# Two Helices on a DUF4258 Domain

How can a small helical protein hold on to a surface where aromatic rings and aliphatic side chains lie among acids and bases? Covering the greasy groups pays, but any polar group stripped of water needs a new partner. That was the problem posed by this site, a set of strands and neighbouring loops on a DUF4258 domain-containing protein from an unclassified Nitrospira.

The target sequence: MATSPIENIIYASPEKLREIYKKSQYPKLIREGKLTREILKDNELDAERLNETDFPSGTRTQTIIYYDFSNAELYVKVHQYVLPNGNIAGSGKPDPKVIVHNGIRYCFASPGSDLLQQT

The starting minibinder, 69 residues long: QTAKDRIAKYIQRKIKKVFKEAEEKKKEVRKKKKGKEAEREAEKIQHAANREIGALFREMKRLSDLVDQ

Predicted structure:
């Protein structure tokens, strides 16, 4: 069965997703508390993961969705590492993994993934 | 209103389930396979999950439209 055009998935690199996120209204809507926030994952990193990174003990990995039930065109899923001091690691900003923008669902794909050939 | 709140909770539960199942499947693949093969399989699982979540948002809109009738 054919899907509507607004449900097409485009896979995008991390850099493309960050650019879309930054230019979108999502940072402002999230900052203003205008989107429903749901934590899908929130775990302290185990020793194996700490050994693979430079993160301090007590760092948490989080996956969070933000959406508006009244407007299905507003959806973003982000991932972040939260340091023991409460700050977001790295750039200090969440990493978008899924963004709905102008009716298109942009989804993360690893650099070099065959999924990026669809752009 | 209460009907839209019930739809939201229903959709949220299904999204969480899709997410959890996909994460579990990816974890199992990475335990059994290595390198490129493991990552290719994990991407297929994630692609299926992305499609399911897209369908859930379509269902949310459909149910919301029915309430507005």
């Amino acid at each position: 069965m054919a899907t509507s055009p607004i449900e097409n998935i485009i896979y995008a690199s991390p850099e493309k997703l960050r650019e879309i996120y930054k230019k979108s209204q999502y940072p402002k809507l999230i900052r203003e508390g205008k989107l429903t926030r749901e934590i899908l994952k929130d775990n302290e990193l185990d020793a194996e993961r700490l050994n693979e990174t430079d993160f301090p003990s007590g760092t948490r990995t989080q996956t969070i969705i933000y959406y508006d039930f009244s407007n299905a065109e507003l959806y973003v899923k982000v991932h972040q590492y939260v340091l023991p001091n409460g700050n977001i690691a790295g750039s200090g900003k969440p990493d978008p993994k899924v963004i709905v923008h102008n009716g298109i669902r942009y989804c993360f794909a690893s650099p070099g993934s065959d999924l990026l050939q669809q752009t | 209103q209460t009907a839209k709140d019930r739809i939201a909770k229903y959709i949220q539960r299904k999204i969480k389930k899709v997410f959890k199942e996909a994460e579990e499947k990816k974890k199992e693949v990475r335990k059994k396979k290595k390198g490129k093969e493991a990552e290719r399989e994990a991407e297929k699982i994630q692609h299926a999950a992305n499609r399911e979540i897209g369908a859930l948002f379509r269902e949310m809109k459909r149910l919301s439209d029915l309430v507005d009738q």

Every structure here was a computer model, and every effect on binding was predicted from such models rather than measured. All mutations were in the binder, and each mutant was built on, and compared with, the running best.

## The salt bridges and the middle of helix 2

We begin with p.Lys16Arg, p.Arg51Ala and p.Phe57Asp. On helix 1, Lys16 formed a salt bridge with target Glu38. On helix 2, Arg51 grazed target Ile9, and Phe57 rested against target Tyr67 and Tyr75. When these mutations were introduced, predicted binding was weakened, and the model found no reliable placement for the binder. A carboxylate makes a poor substitute for a ring between tyrosines, although any of the three changes could have contributed.

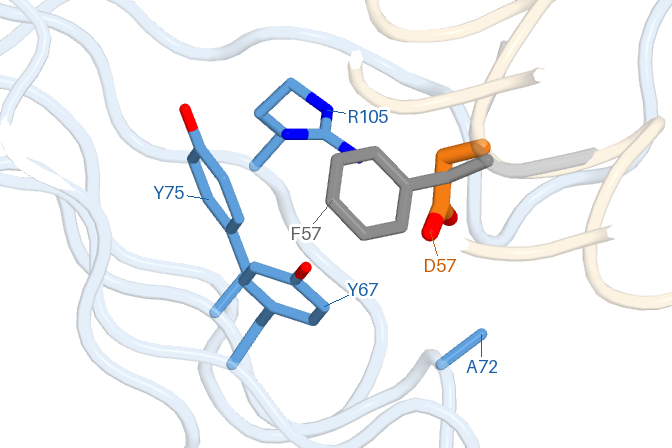
Here p.Phe57Asp is laid onto the earlier pose near target Tyr67 and Tyr75, with the old side chain gray, the new one orange and target residues blue. Only one of the repeated predictions is pictured each time, with dashes for its possible hydrogen bonds; some don't hold up in repeat predictions, and the text doesn't count them.

Next, the binder was changed by p.Asn50Glu and p.Arg58Trp. Asn50 had hydrogen-bonded to target Tyr11 and touched Cys107, while Arg58 paired with target Glu7. What followed for predicted binding was no net effect, so the starting design stayed. The binder did sit differently: Glu50 formed a salt bridge with target Lys77 and met Leu40 and Thr63, and Trp58 lay against target Glu7, Asn8, Val100, Ile104 and Arg105. The new contacts may simply have offset those surrendered.

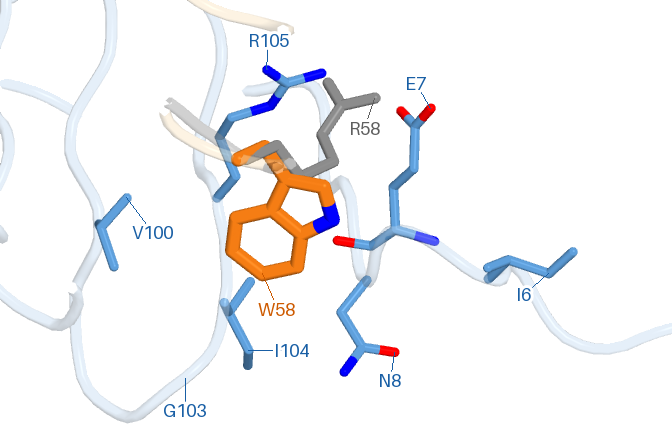
The p.Arg58Trp site is shown near target Glu7, Asn8, Val100, Ile104 and Arg105, with the old binder laid onto the new pose.

The pair p.Lys16Asn and p.Arg58Asn replaced the partners of target Glu38 and Glu7. It appeared to impair binding in the model, and no trustworthy pose emerged. Asparagine is short and neutral, so two salt bridges were presumably forfeited together.

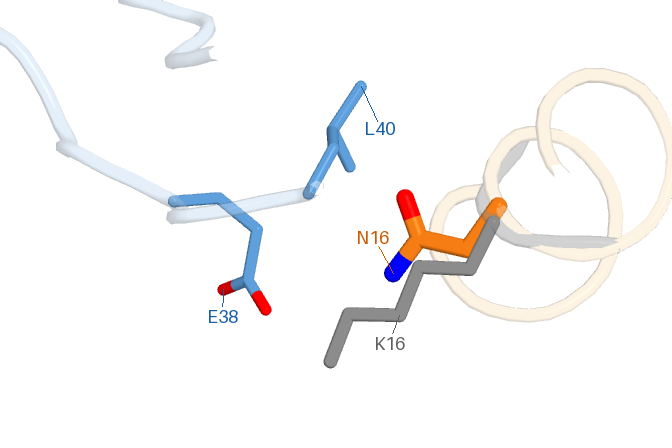
The p.Lys16Asn mutation is laid onto the earlier pose beside target Glu38 and Leu40.

Then came p.Gly54Ala and p.Val67Ala, both on helix 2. Gly54 only brushed target Arg105, and the binder's Val67 had no lasting contact. The modelled interaction gained strength, and this mutant became the running best. Ala54 now packed against target Arg105, while Ala67 stayed clear of the interface. A methyl group could both fill a small gap and steady the helix, though the two mutations were never separated.

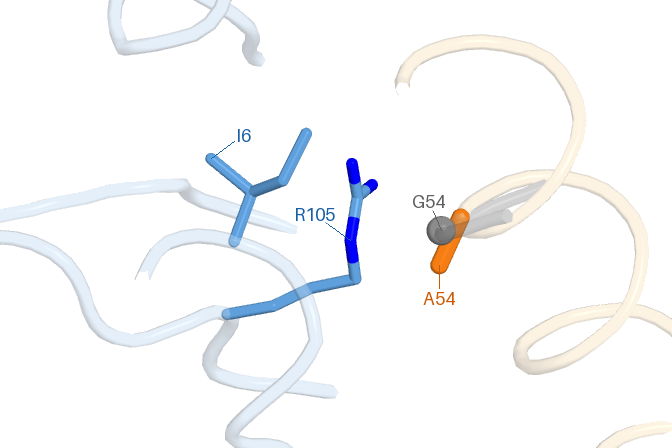
The p.Gly54Ala mutation is shown with target Ile6 and Arg105.

On that background we had p.Thr2Ser, p.Lys20Arg and p.Arg51Asp. Thr2 and Lys20 made no regular contact, and Arg51 just reached target Ile9. The mutant was predicted to bind the target better, and all three mutations were carried forward. Asp51 formed a salt bridge with target Arg105, whereas Ser2 and Arg20 remained unengaged. Swapping a like charge for an opposite one is an attractive explanation, but an unisolated one, and other contacts shifted too. The binder's His47 and Asn50 lost their hydrogen bonds to target Tyr11. Asn50 left target Cys107 and bonded to Lys77, His47 touched target Leu115, and Ile15 met target Ile65.

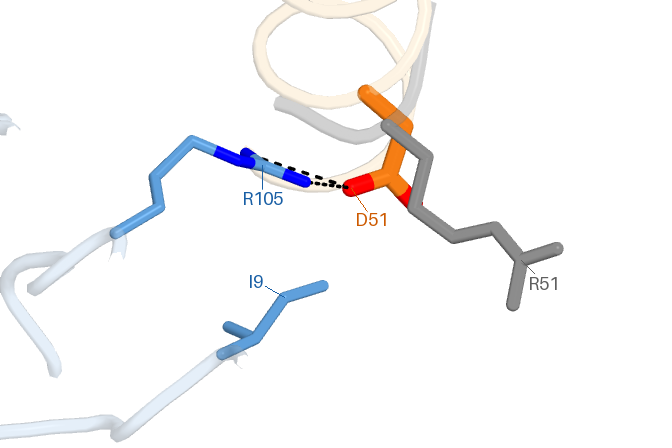
The p.Arg51Asp mutation is shown with target Ile9 and Arg105.

The mutations p.Glu23Asn and p.Arg58Leu each altered a salt-bridging residue: Glu23 paired with target Lys41, and Arg58 with target Glu7. With both introduced, computed binding was weakened. Asn23 had no steady partner, and Leu58 settled against target Ser4 and Ile6. The binder's His47 gained a hydrogen bond to the backbone of target Phe108, and Asn50 touched target Val98, but these gains apparently did not repay the lost charge pairs.

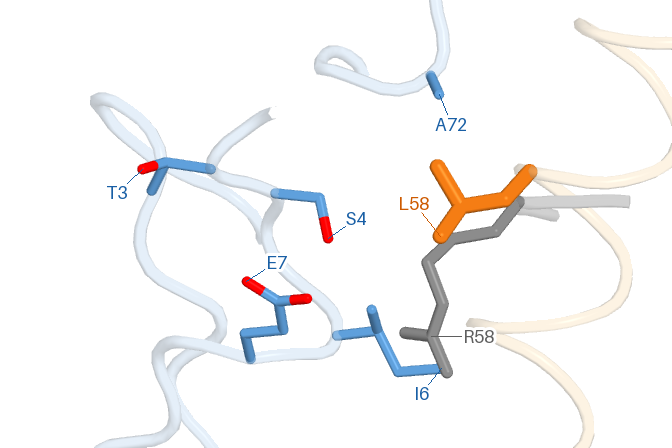
The p.Arg58Leu mutation is shown with target Ser4, Ile6 and Glu7.

## Around target Tyr11, Glu38 and Phe69

Now consider p.His47Tyr with p.Ile53Phe. His47 lay against target Tyr11 and Leu115, and Ile53 was in marginal contact with target Tyr75. What followed was a large predicted impairment, with no dependable pose. Both replacements were bulkier, so crowding was plausible at either position.

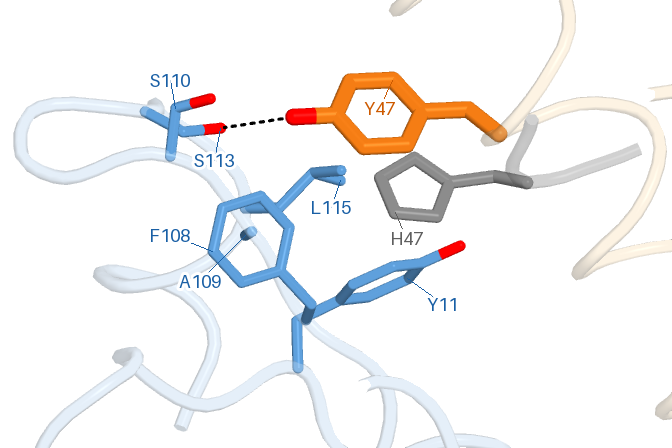
The p.His47Tyr mutation is shown among target Tyr11, Phe108, Ser113 and Leu115.

The single mutation p.Lys16Met changed the residue that both leaned on target Glu38 and paired with its charge. It appeared to impair modelled binding severely, leaving the binder's position uncertain. Methionine keeps a long, flexible chain but lacks the ammonium group, which suggests that the charge mattered. Arginine had kept the charge in an earlier mutant that also lost ground, but two other mutations accompanied it there.

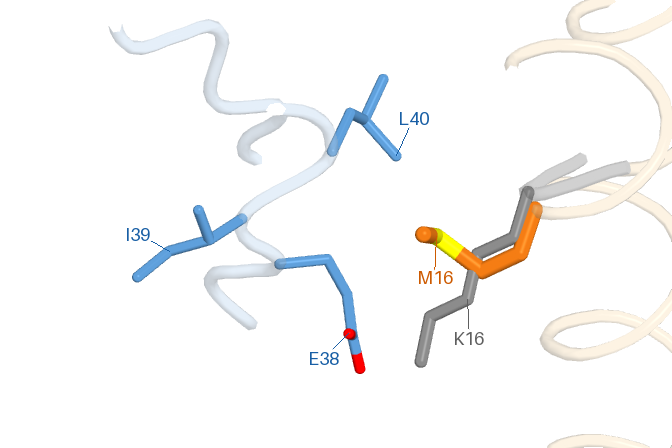
The p.Lys16Met mutation is shown with target Glu38, Ile39 and Leu40.

Near the start of helix 1, p.Lys4Arg altered a side chain resting on target Phe69. The predicted interaction kept roughly the strength of the running best, and the mutation was not retained. Arg4 still covered target Phe69 and added a hydrogen bond to Ser70. A bond at an exposed edge competes with water, which may be why it brought so little.

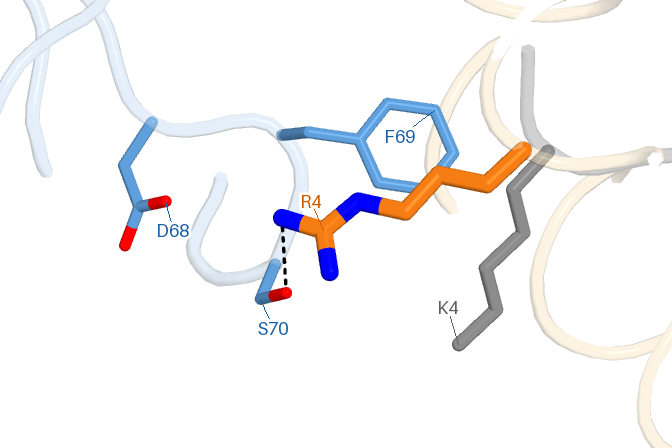
The p.Lys4Arg mutation is shown with target Asp68, Phe69 and Ser70.

The next mutant combined p.Ile7Met, p.His47Phe and p.Ala54Gln. Ile7 had touched target Phe69, His47 target Tyr11 and Leu115, and Ala54 target Arg105. It was predicted to bind far worse and could not be placed with confidence. Glutamine might have overfilled the space that suited alanine, but three contact positions had changed at once.

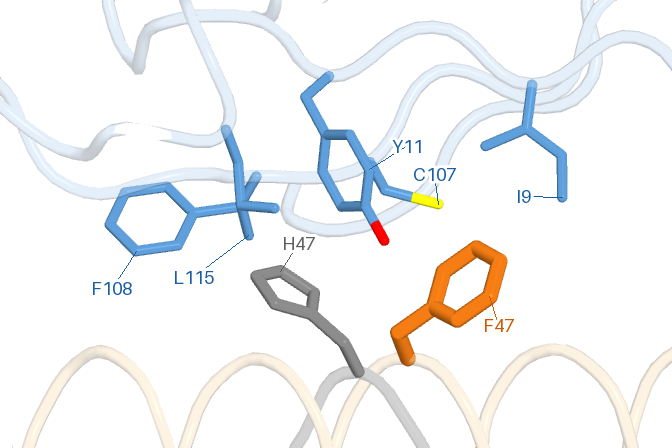
The p.His47Phe mutation is shown with target Ile9, Tyr11, Cys107 and Leu115.

With p.Ile7Leu and p.His47Phe, the contacts at stake were again target Phe69 for the first, and Tyr11 and Leu115 for the second. When this pair was introduced, predicted binding was greatly weakened, again without a settled pose. Ala54 was intact, so its replacement was not needed for such a loss. Suspicion fell on a larger ring displacing the compact, polar imidazole, though the shape of Ile7 might also have mattered.

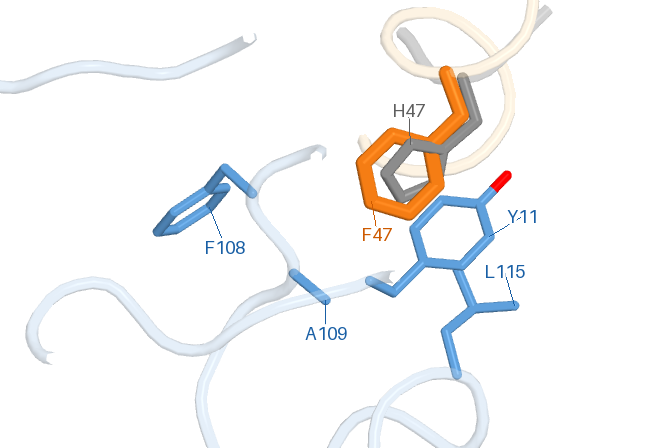
The p.His47Phe mutation is laid onto the earlier pose near target Tyr11, Phe108 and Leu115.

The binder was then changed by p.Lys4Leu, p.Asn50Phe and p.Ala55Gly. Lys4 lay on target Phe69, Asn50 hydrogen-bonded to target Lys77 and made a backbone hydrogen bond with Arg105, and Ala55 had no consistent partner. The computed result was a severe impairment, with no credible pose. Phenylalanine would put a bulky, nonpolar ring among basic groups, and glycine could loosen the helix, but the responsibility could not be divided.

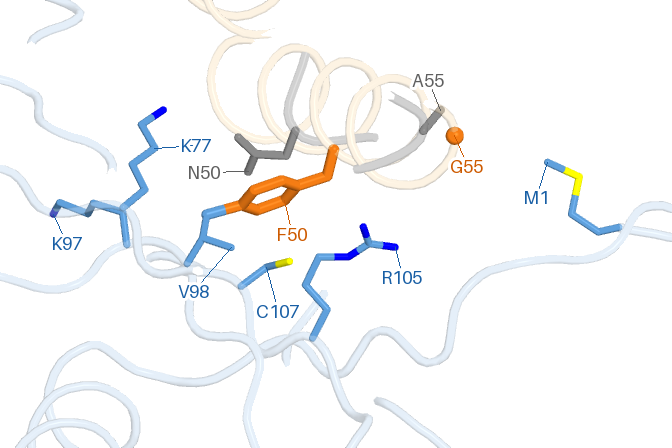
The p.Asn50Phe and p.Ala55Gly mutations are shown with target Lys77, Val98, Arg105 and Cys107.

## The tyrosine patch and its flanks

On its own, p.Phe57Asn replaced the ring that sat against target Tyr67 and Tyr75. It appeared to impair predicted binding sharply, and the model could no longer position the binder reliably. The likeliest reading was that a small polar group could not cover this aromatic patch, in keeping with the earlier aspartate mutant.

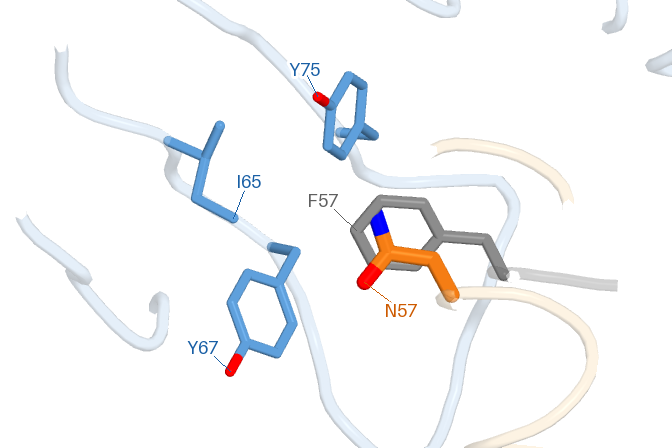
The p.Phe57Asn mutation is shown with target Ile65, Tyr67 and Tyr75.

Three mutations on helix 2 followed: p.Glu43Lys, p.Glu59Asp and p.Lys61Arg. Glu43 hydrogen-bonded to target Ser113 and the backbone of Ser110, while Glu59 and Lys61 had no stable contacts. The modelled interaction lost a great deal of strength, and no convincing pose remained. Lysine cannot accept hydrogen bonds as a carboxylate does, making position 43 the leading suspect beside two conservative changes.

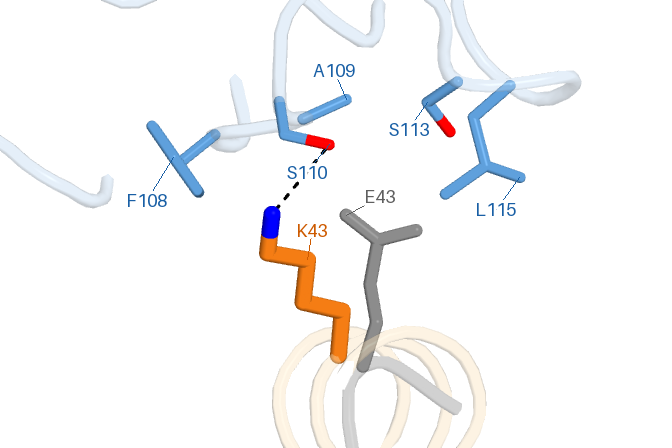
The p.Glu43Lys mutation is shown with target Ser110, Ser113 and Leu115.

Back on helix 1, p.Lys4Glu and p.Phe19Val affected the contact of Lys4 with target Phe69 and that of Phe19 with target Leu40, Lys41 and Thr63. The mutant was predicted to bind worse. It adopted another pose, in which Glu4 had no steady contact and Val19 met target Tyr11. Valine was probably too small for the original patch, and the charge reversal may have added to the displacement.

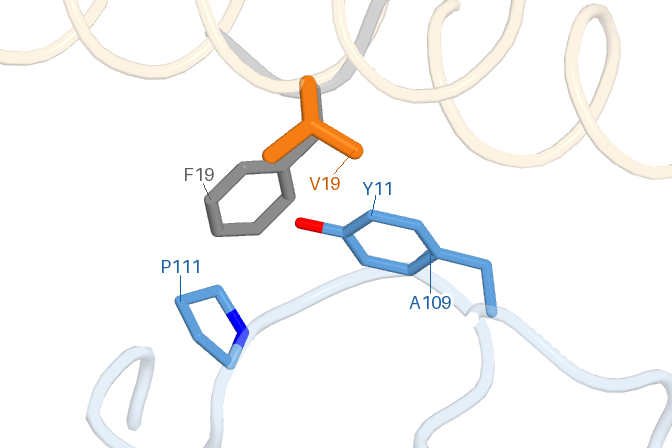
The p.Phe19Val site is shown near target Tyr11, Ala109 and Pro111, with the old binder laid onto the new pose.

Another mutant carried p.His47Tyr, p.Phe57Tyr and p.Glu59Leu. His47 had lain against target Tyr11 and Leu115, Phe57 against target Tyr67 and Tyr75, and Glu59 against nothing consistently. With these introduced, computed binding was much weakened and the pose was unresolved. Every mutant with a larger ring at position 47 had now lost heavily, although none tested that change alone.

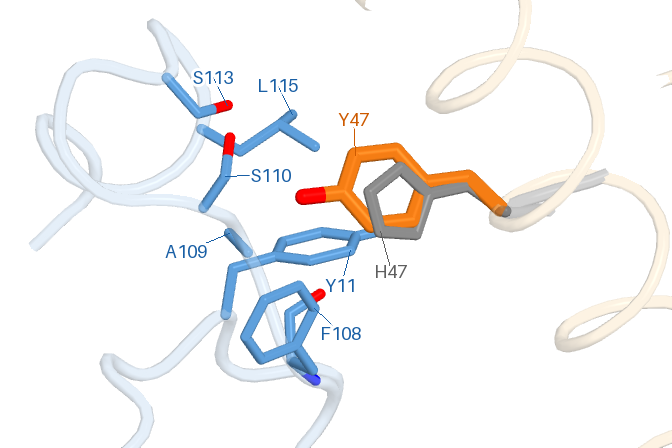
The p.His47Tyr mutation is laid onto the earlier pose near target Tyr11, Ser113 and Leu115.

The binder was next changed by p.Gln12Ile alone, at a helix 1 residue that hydrogen-bonded to target Tyr67. What followed for predicted binding was a large enhancement, giving a new running best. Ile12 packed against target Tyr67 and Glu38, so nonpolar cover for the ring and the glutamate's carbon chain seemed worth more than the hydrogen bond. Elsewhere, the binder's Arg40 paired with target Asp114, His47 recovered its bond to target Tyr11, and Asn50 returned from target Lys77 to Cys107. Ile15 lost contact with target Ile65.

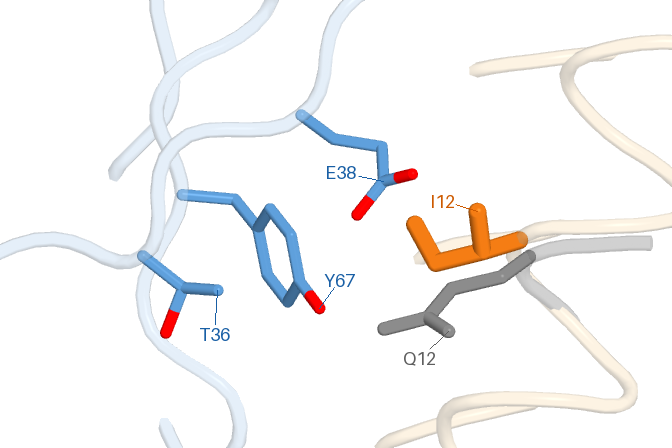
The p.Gln12Ile mutation is shown with target Thr36, Glu38 and Tyr67.

Onto that design went p.Glu23Gln, p.Glu43Ile and p.Phe57Tyr. Glu23 now only skimmed target Lys41. Glu43 bonded to target Ser110 and Ser113 and touched Leu115, while Phe57 nestled among target Ile65, Tyr67, Ala72 and Tyr75. The combination appeared to impair modelled binding greatly, with no reliable pose. Isoleucine could not supply the hydrogen bonds, and the tyrosine hydroxyl may have fitted poorly, but neither explanation was tested separately.

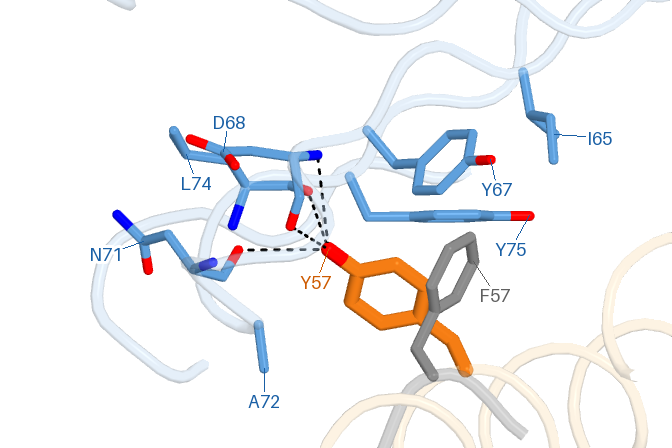
The p.Phe57Tyr mutation is shown with target Ile65, Tyr67, Ala72 and Tyr75.

## The whole interface

The best design overall carried p.Thr2Ser, p.Gln12Ile, p.Lys20Arg, p.Arg51Asp, p.Gly54Ala and p.Val67Ala. It was predicted to bind far better than the start, with a confidently modelled interface.

Its sequence: QSAKDRIAKYIIRKIKKVFREAEEKKKEVRKKKKGKEAEREAEKIQHAANDEIAALFREMKRLSDLADQ

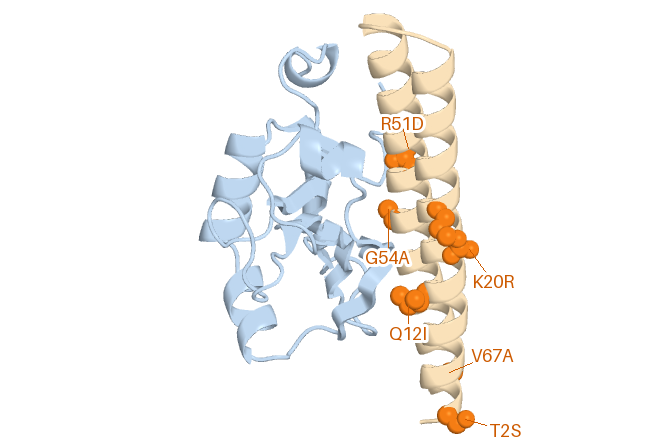
The final complex is shown with the target pale blue, the binder pale orange and the side chains that differ from the start as orange spheres.

So what did this target want? The predictions favored nonpolar cover around its Tyr67, with isoleucine at binder position 12 and phenylalanine at 57, and a lysine at 16 facing target Glu38. Those three preferences each had the support of a single mutation. Target Phe69 was enclosed by the binder's Lys4, Ile7, Ala8, Met60 and Ser64, with arginine tolerated at position 4.

The remaining preferences came from combined mutations and were less certain. They included a large ring at binder position 19 and a small alanine at 54, along with an acid at 51 for target Arg105. Glu43 suited the target's serines, compact and polar His47 and Asn50 suited its Tyr11 and Cys107 region, and Arg58 suited its Glu7, although a mutant with Glu50 and Trp58 held level in another pose.

The predictions argued against removing the charge at binder position 16 or putting a small polar residue at 57. More tentatively, they argued against larger rings at 47, phenylalanine at 50, and the loss of the carboxylate at 43.